# Replacements in a nanobody against an NTF2 fold immunity protein

The site addressed here poses a mixed chemical problem. One part is a helical face where small residues sit among oily ones, so a binder must fill shallow, largely nonpolar ground. Beside it runs a strand whose backbone can pair with a binder loop, and charged side chains of both signs are scattered around the edges. A binder therefore has to supply greasy contact, backbone pairing and tolerable electrostatics at once.

The target is the NTF2 fold immunity protein of a polymorphic toxin system from Weeksellaceae; such immunity proteins protect a cell from its own kind's toxins. The binder is a nanobody. None of these designs has been made or assayed: structures and outcomes alike are computed, and every statement about binding is a prediction.

Target sequence: MKKVIQIFILLFFTNTFCQTKSPELARARKFVEISLNNETLHNVIVKKTRNHLFDKRTIIGIAESALFQIYGKANIIKQKPYKTYRVNNFWLIEGSQKKNEIGGVFQIIIDDRTGEIKRMTHGK

Starting nanobody sequence: QVQLVETGGGLVQAGGSLRLSCAASGRTFSNTIMAWFRQAPGTEREFVALINSDGTAYYADSVKGRFVISRDNDKNMAYLQMNSLKSEDTAIYYCGAIFFAIISPGHVYRGRFYWGQGTQVTVSS

Residues are numbered sequentially along each chain shown, not by an antibody scheme.

In the starting model, binder Ile33, Leu50 and Phe100 lie along the target helix residues Ile62, Ser65 and Ala66, with Phe100 also reaching Ile117. Binder Phe37 and Phe47 cover target Phe54. In the third binder loop (CDR3), the backbones of Tyr109 and Gly111 pair with those of target Met120 and Ile117. This starting design is the first baseline.

## 1. Asn52Tyr + Tyr109Gln

The design carrying Asn52Tyr in CDR2 and Tyr109Gln in CDR3 is predicted to bind more weakly than the baseline, which stays in place. Before the change, binder Asn52 hydrogen-bonds to target Ser65, while binder Tyr109 lies against target Ile70, Tyr71 and Met120 and pairs with Met120 through its backbone. Afterwards the model settles neither new residue dependably. Losing these anchors may explain the drop, though the pair cannot be split into separate effects.

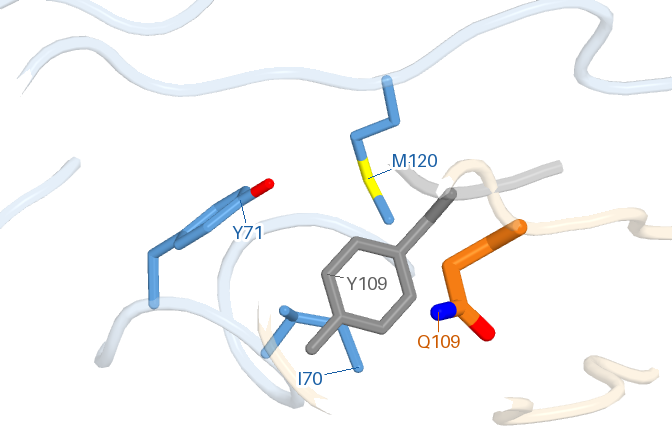
Close-up of Tyr109Gln, with the old side chain in gray, the new one in orange, and target Ile70, Tyr71 and Met120 in blue. Dashes in these pictures mark polar contacts in a single prediction; the text follows the consensus of the predictions, so the two can differ.

## 2. His107Phe

Replacing His107 with Phe in CDR3 is predicted to be harmless: the design performs about as well as the baseline, which is kept. The backbone of binder His107 hydrogen-bonds to target Tyr71; Phe107 has no such bond and only skims Tyr71, Met120 and Thr121. Elsewhere, the side chain of binder Glu44 gains a hydrogen bond to the backbone of target His52. That gain may offset the loss.

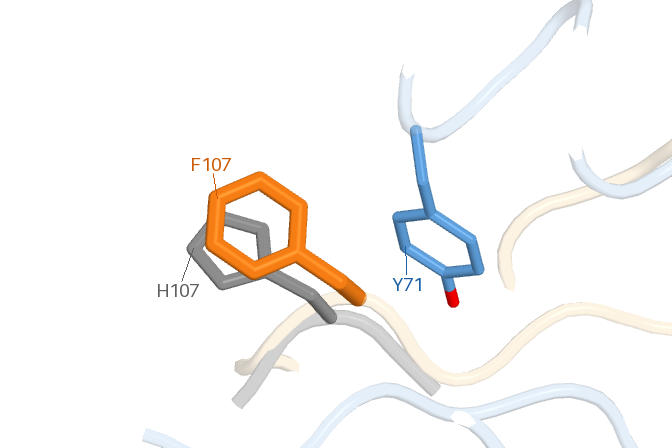
Close-up of His107Phe beside target Tyr71.

## 3. Gly111Tyr

With Gly111Tyr in CDR3, the modelled interaction gets weaker, and the baseline is unchanged. Binder Gly111 pairs backbone to backbone with target Ile117 on the strand. Tyr111 has no dependable placement in the model, so that pairing can no longer be counted on. A likely reason is size: a bulky ring now has to fit where there was no side chain at all.

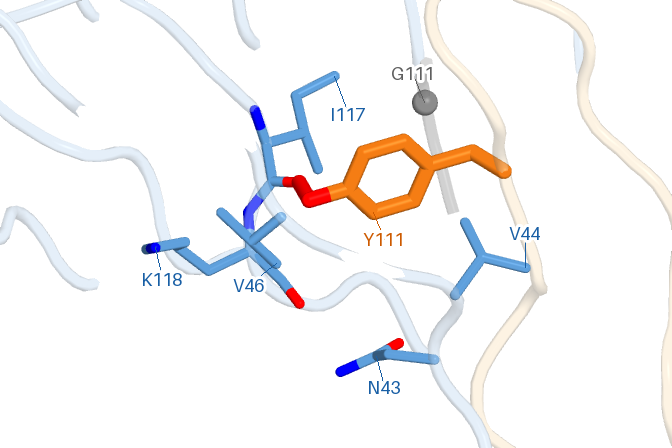
Close-up of Gly111Tyr, with target Asn43, Val44, Val46, Ile117 and Lys118.

## 4. Gly111His

The same position receives a smaller, more polar ring in Gly111His, and this design also underperforms the baseline in silico. The baseline stands. Once more the pairing between binder Gly111 and target Ile117 gives way to a residue the model cannot place reliably. Polarity does not rescue the position, which fits the inference that bulk itself is the difficulty.

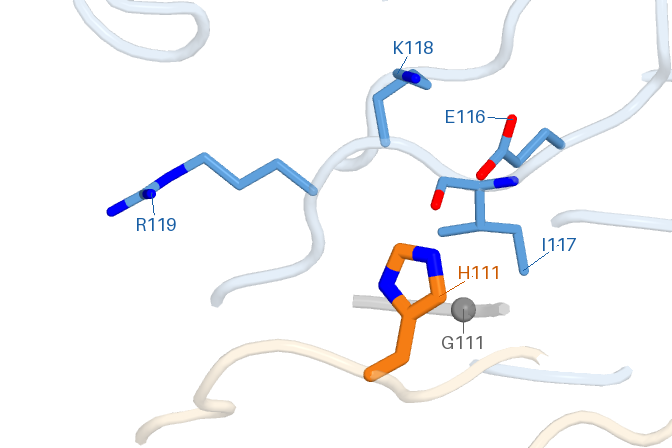
Close-up of Gly111His, with target Glu116, Ile117, Lys118 and Arg119.

## 5. Asp54Phe + Phe100Ile

Together, Asp54Phe in CDR2 and Phe100Ile in CDR3 are predicted to boost binding, and this design becomes the new baseline. Binder Asp54 has no steady target contact, whereas Phe54 lightly meets target Gln69. Binder Phe100 lies against target Ala66 and Ile117; Ile100 keeps Ala66 and exchanges Ile117 for Ile70. Swapping a charge for a nonpolar side chain beside this oily face may help, as may the more compact Ile100, but the two contributions are not separated.

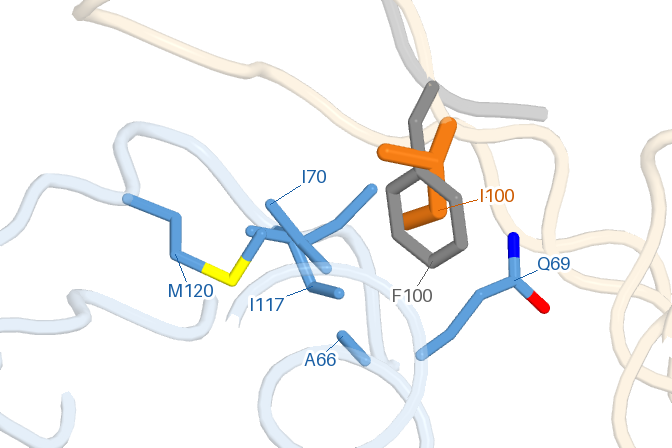
Close-up of Phe100Ile, with target Ala66, Gln69, Ile70, Ile117 and Met120.

## 6. Tyr58Trp

Tyr58Trp, in CDR2, leaves predicted binding essentially level, so the baseline is retained. Tyr58 has no steady target contact in the current baseline, though it touches target Gly61 in the starting model. Trp58 does rest against Gly61. At the same time, binder Lys64 comes near target Arg57, which carries the same charge. One aromatic ring replacing another is a mild change, and the new contact may be balanced by that unfavorable proximity.

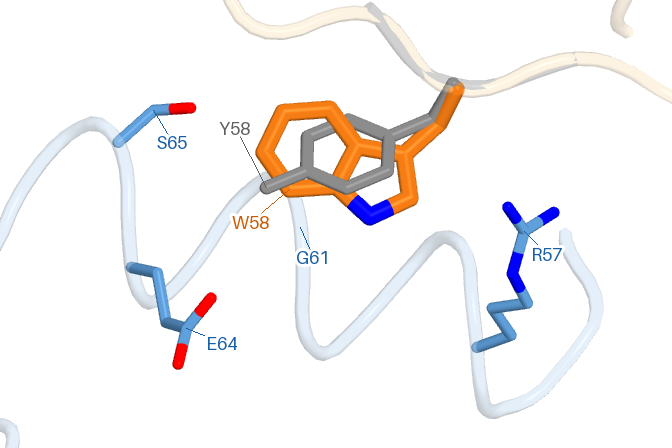
Close-up of Tyr58Trp, with the old binder laid onto the new pose and target Arg57, Gly61, Glu64 and Ser65 shown.

## 7. Leu50Arg

Leu50Arg places a positive charge in CDR2 and is predicted to be strongly harmful, so the baseline does not move. Binder Leu50 makes only light contact with target Ser65 in this baseline, and in the starting model it sits against target Ile62. Arg50 finds no reliable position. The probable cause is a large charged group in a spot suited to a nonpolar one.

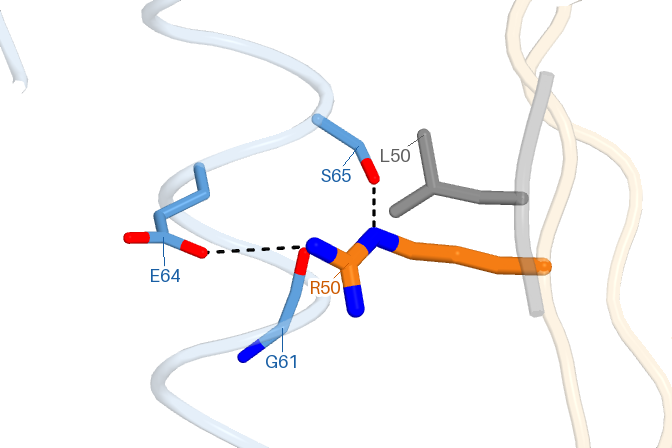
Close-up of Leu50Arg, with target Gly61, Glu64 and Ser65.

## 8. Tyr58Asp

Returning to position 58, Tyr58Asp is predicted to diminish binding, and the baseline remains. The replacement does gain something: binder Asp58 hydrogen-bonds to target Thr58. However, it also sits close to target Asp55, a residue of the same negative charge. That repulsion, together with the loss of an aromatic ring, probably outweighs the new bond.

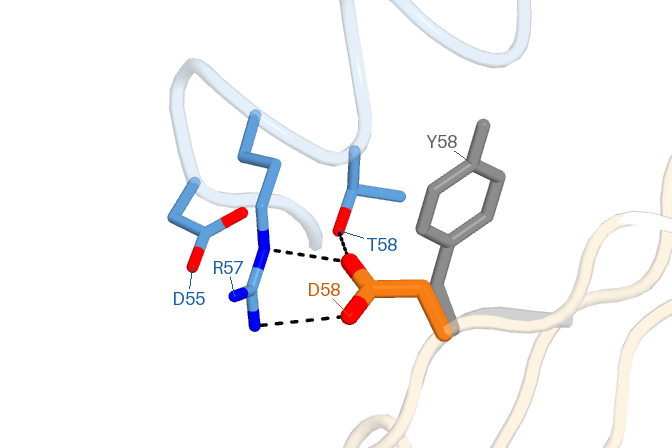
Close-up of Tyr58Asp, with the old binder laid onto the new pose and target Asp55, Arg57 and Thr58 shown.

## 9. Phe113Ile

Phe113Ile, near the end of CDR3, outperforms the baseline in silico and replaces it. Binder Phe113 lies against target Gly115 and Glu116. Ile113 lies against Thr114 and Glu116 instead, and its backbone gains a hydrogen bond to Glu116. Binder Lys64 again approaches target Arg57, an unfavorable pairing of like charges. The smaller side chain may let the loop settle closer to the strand, which would account for the added bond.

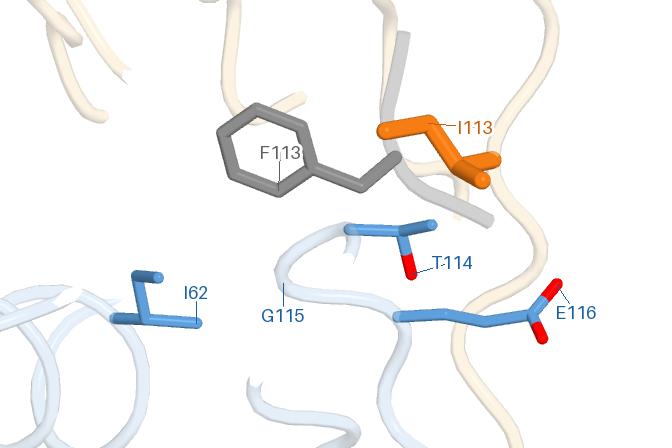
Close-up of Phe113Ile, with target Ile62, Thr114, Gly115 and Glu116.

## 10. Ser53Pro

For Ser53Pro in CDR2, the predicted interaction is practically unchanged, and the design is not carried forward. Binder Ser53 only brushes target Ser65 and Gln69 in this baseline, and Pro53 brushes the same two residues. With contact this slight on both sides of the change, little seems to be at stake in the side chain here.

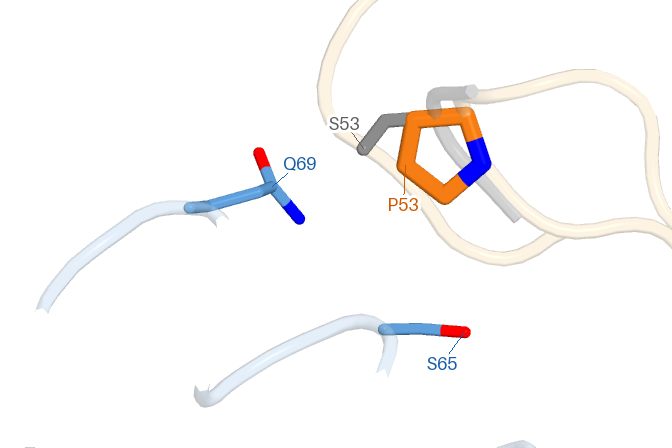
Close-up of Ser53Pro, with target Ser65 and Gln69.

## 11. Tyr59Ser + Ile113Leu

Combining Tyr59Ser with Ile113Leu makes the modelled interaction weaker, and the baseline holds. Binder Tyr59 loses its faint contact with target Arg57. Leu113 still lies against target Thr114 and Glu116, but the backbone hydrogen bond to Glu116 disappears. Binder Arg110, meanwhile, moves out of the neighborhood of like-charged Lys118 and forms a salt bridge with target Glu39. The missing backbone bond may matter most, yet the paired design cannot prove it.

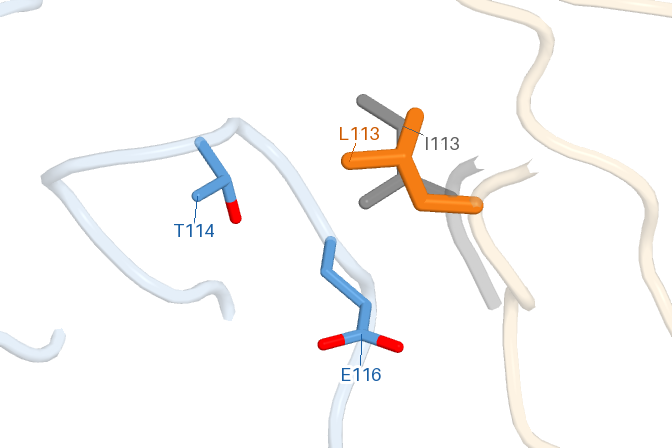
Close-up of Ile113Leu, with target Thr114 and Glu116.

## 12. Arg110Leu

Arg110Leu removes a charge from CDR3 and is predicted to be neutral; the baseline is kept. Binder Arg110 lies along target Lys118 despite their shared positive charge. Leu110 only grazes Ile117 and Lys118. Relief from repulsion and loss of contact may roughly cancel.

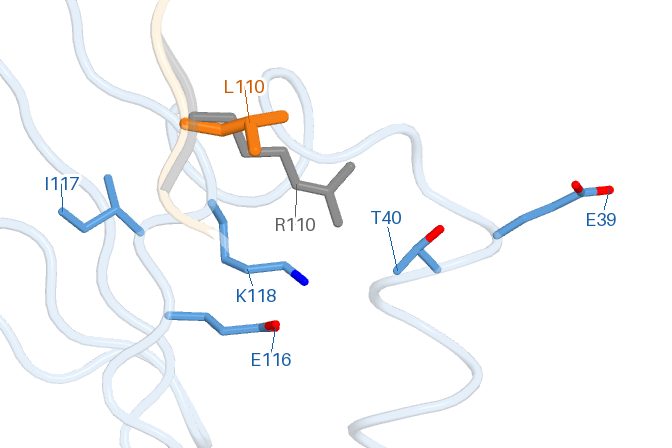
Close-up of Arg110Leu, with target Glu39, Thr40, Glu116, Ile117 and Lys118.

## 13. Tyr58Lys

A third replacement at position 58, Tyr58Lys, is predicted to bind far more weakly than the baseline, which stays. Contact with target Gly61 survives the change, so the damage shows elsewhere: binder Phe37 loses target Thr114, binder Ile98 loses Gly115, and the backbone of binder Ile113 loses its hydrogen bond to Glu116. Both charged replacements tested here do worse while Trp holds level, which suggests that the position favors a neutral aromatic ring.

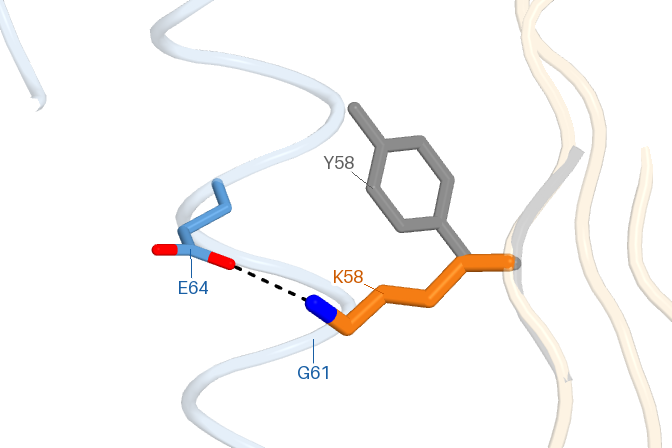
Close-up of Tyr58Lys, with the old binder laid onto the new pose and target Gly61 and Glu64 shown.

## 14. Ser30Asn

Ser30Asn, in CDR1, makes no appreciable difference to predicted binding, and the baseline continues. Neither Ser30 nor Asn30 has a steady contact with the target. Exchanging one small polar residue for another away from the contact surface would be expected to change little.

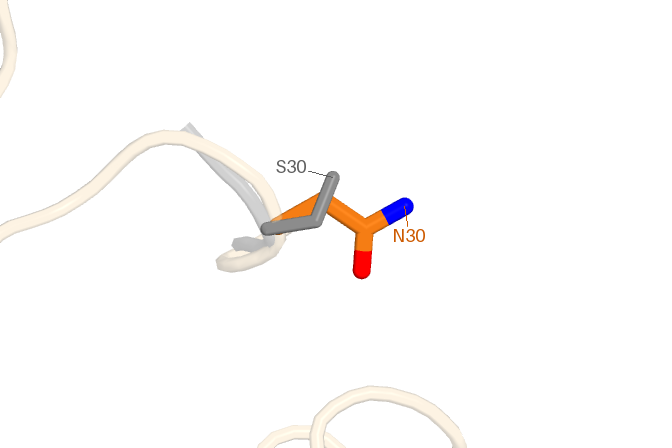
Close-up of Ser30Asn, with no target residue near enough to be drawn.

## 15. Tyr109Leu + Gly111Ala

The double replacement Tyr109Leu + Gly111Ala is predicted to be severely harmful, leaving the baseline as it was. Binder Tyr109 and Gly111 supply the backbone pairing with target Met120 and Ile117, and Tyr109 also covers Ile70, Tyr71 and Met120. Neither Leu109 nor Ala111 is placed dependably. Disturbing both pairing points could explain the size of the drop, but the share of each is unknown.

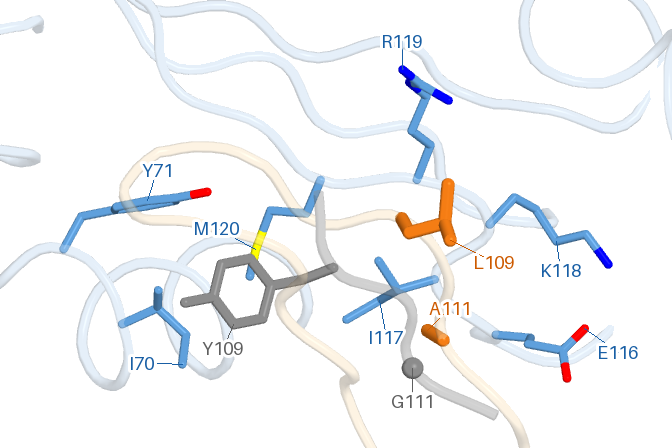
Close-up of Tyr109Leu + Gly111Ala, with the variant laid onto the earlier design's pose and target Ile70, Tyr71, Glu116, Ile117, Lys118, Arg119 and Met120 shown.

## 16. Gly111Leu

On its own, Gly111Leu is also predicted to diminish binding by a large margin, and the baseline persists. The backbone pairing of binder Gly111 with target Ile117 is replaced by an uncertain placement of Leu111. Since an oily side chain fares no better here than Tyr or His, the trouble appears to be added size rather than a particular chemistry.

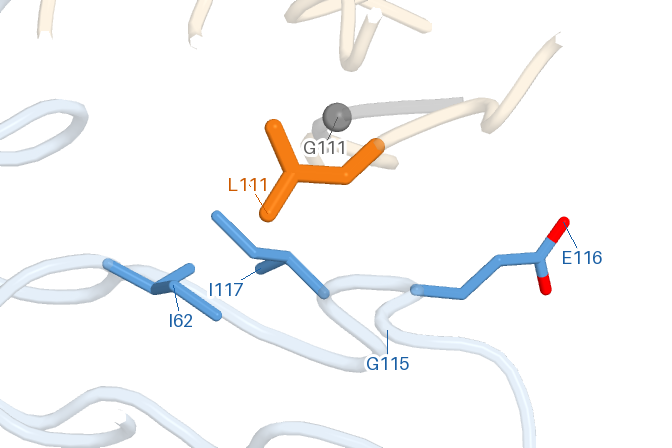
Close-up of Gly111Leu, with target Ile62, Gly115, Glu116 and Ile117.

## 17. His107Gly

His107Gly is predicted to bind much more tightly than the baseline and takes its place. Position 107 itself does not explain this: His107 and Gly107 both touch target Tyr71, Met120 and Thr121 only faintly. The visible gains lie elsewhere, in a hydrogen bond from the backbone of binder Asn31 to target Gln69 and a salt bridge between binder Arg110 and target Glu39. Glycine's flexibility may allow the loop to adjust, but that remains a guess.

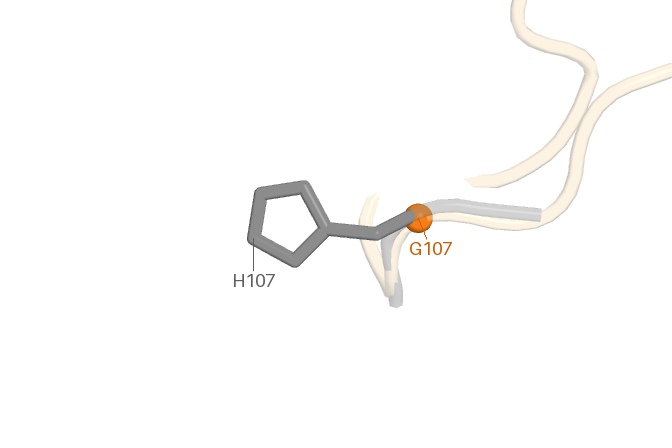
Close-up of His107Gly, with no target residue near enough to be drawn.

## 18. Ile98Met + Pro105Ser

Ile98Met + Pro105Ser, both in CDR3, comes out roughly even with the baseline and is not adopted. Binder Ile98 rests against target Gly115, while Met98 shifts to Glu116 and Ile117. Position 105 has no steady target contact before or after. Binder Ile113 gains contact with Thr114, but the salt bridge from Arg110 to Glu39 is lost. These opposing changes may balance.

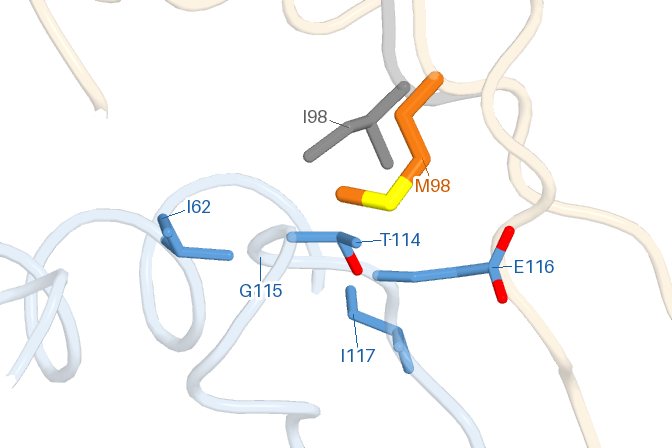
Close-up of Ile98Met, with target Ile62, Thr114, Gly115, Glu116 and Ile117.

## The overall best design

The strongest prediction belongs to the starting nanobody carrying Asp54Phe + Phe100Ile + Phe113Ile + His107Gly, which is predicted to bind far more tightly than the starting design. In its model, binder Phe54 reaches target Phe68, and binder Glu44 forms a salt bridge with target Arg50.

Final nanobody sequence: QVQLVETGGGLVQAGGSLRLSCAASGRTFSNTIMAWFRQAPGTEREFVALINSFGTAYYADSVKGRFVISRDNDKNMAYLQMNSLKSEDTAIYYCGAIFIAIISPGGVYRGRIYWGQGTQVTVSS

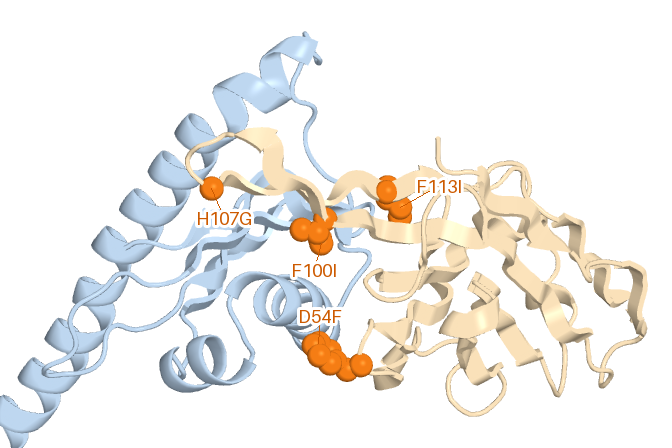
The whole final complex, with the target in pale blue, the binder in pale orange, and the side chains that differ from the start as orange spheres.

## What this target wants from a binder

The predictions favor nonpolar side chains facing the target helix. Leu at binder position 50 suits the ground near Ile62 and Ser65, where Arg is strongly disfavored. Ile at position 100 and Phe at position 54 belong to a favorable pair, although neither is proven alone. Position 58 favors a neutral aromatic, Tyr or Trp; Asp and Lys both cost predicted binding.

Along the target strand, backbone pairing matters most. Gly111 is best left alone: Tyr, His and Leu each weaken the prediction, and Ala does so alongside a second change. Tyr109 probably deserves the same care, but it was replaced only in combinations. Position 113 favors Ile over Phe; Leu looks less suitable, with the doubt that it was tested together with Tyr59Ser.

At position 107, Gly is strongly favored over His, while Phe merely matched His in the starting design. Positions 30 and 53 tolerate the single replacements tried. Arg110 can meet target Glu39, but that salt bridge also appears in a weaker design, and Leu was neutral there before His107Gly, so it is no guarantee of better binding. What to avoid, above all, is bulk at Gly111 and charge at positions 50 and 58.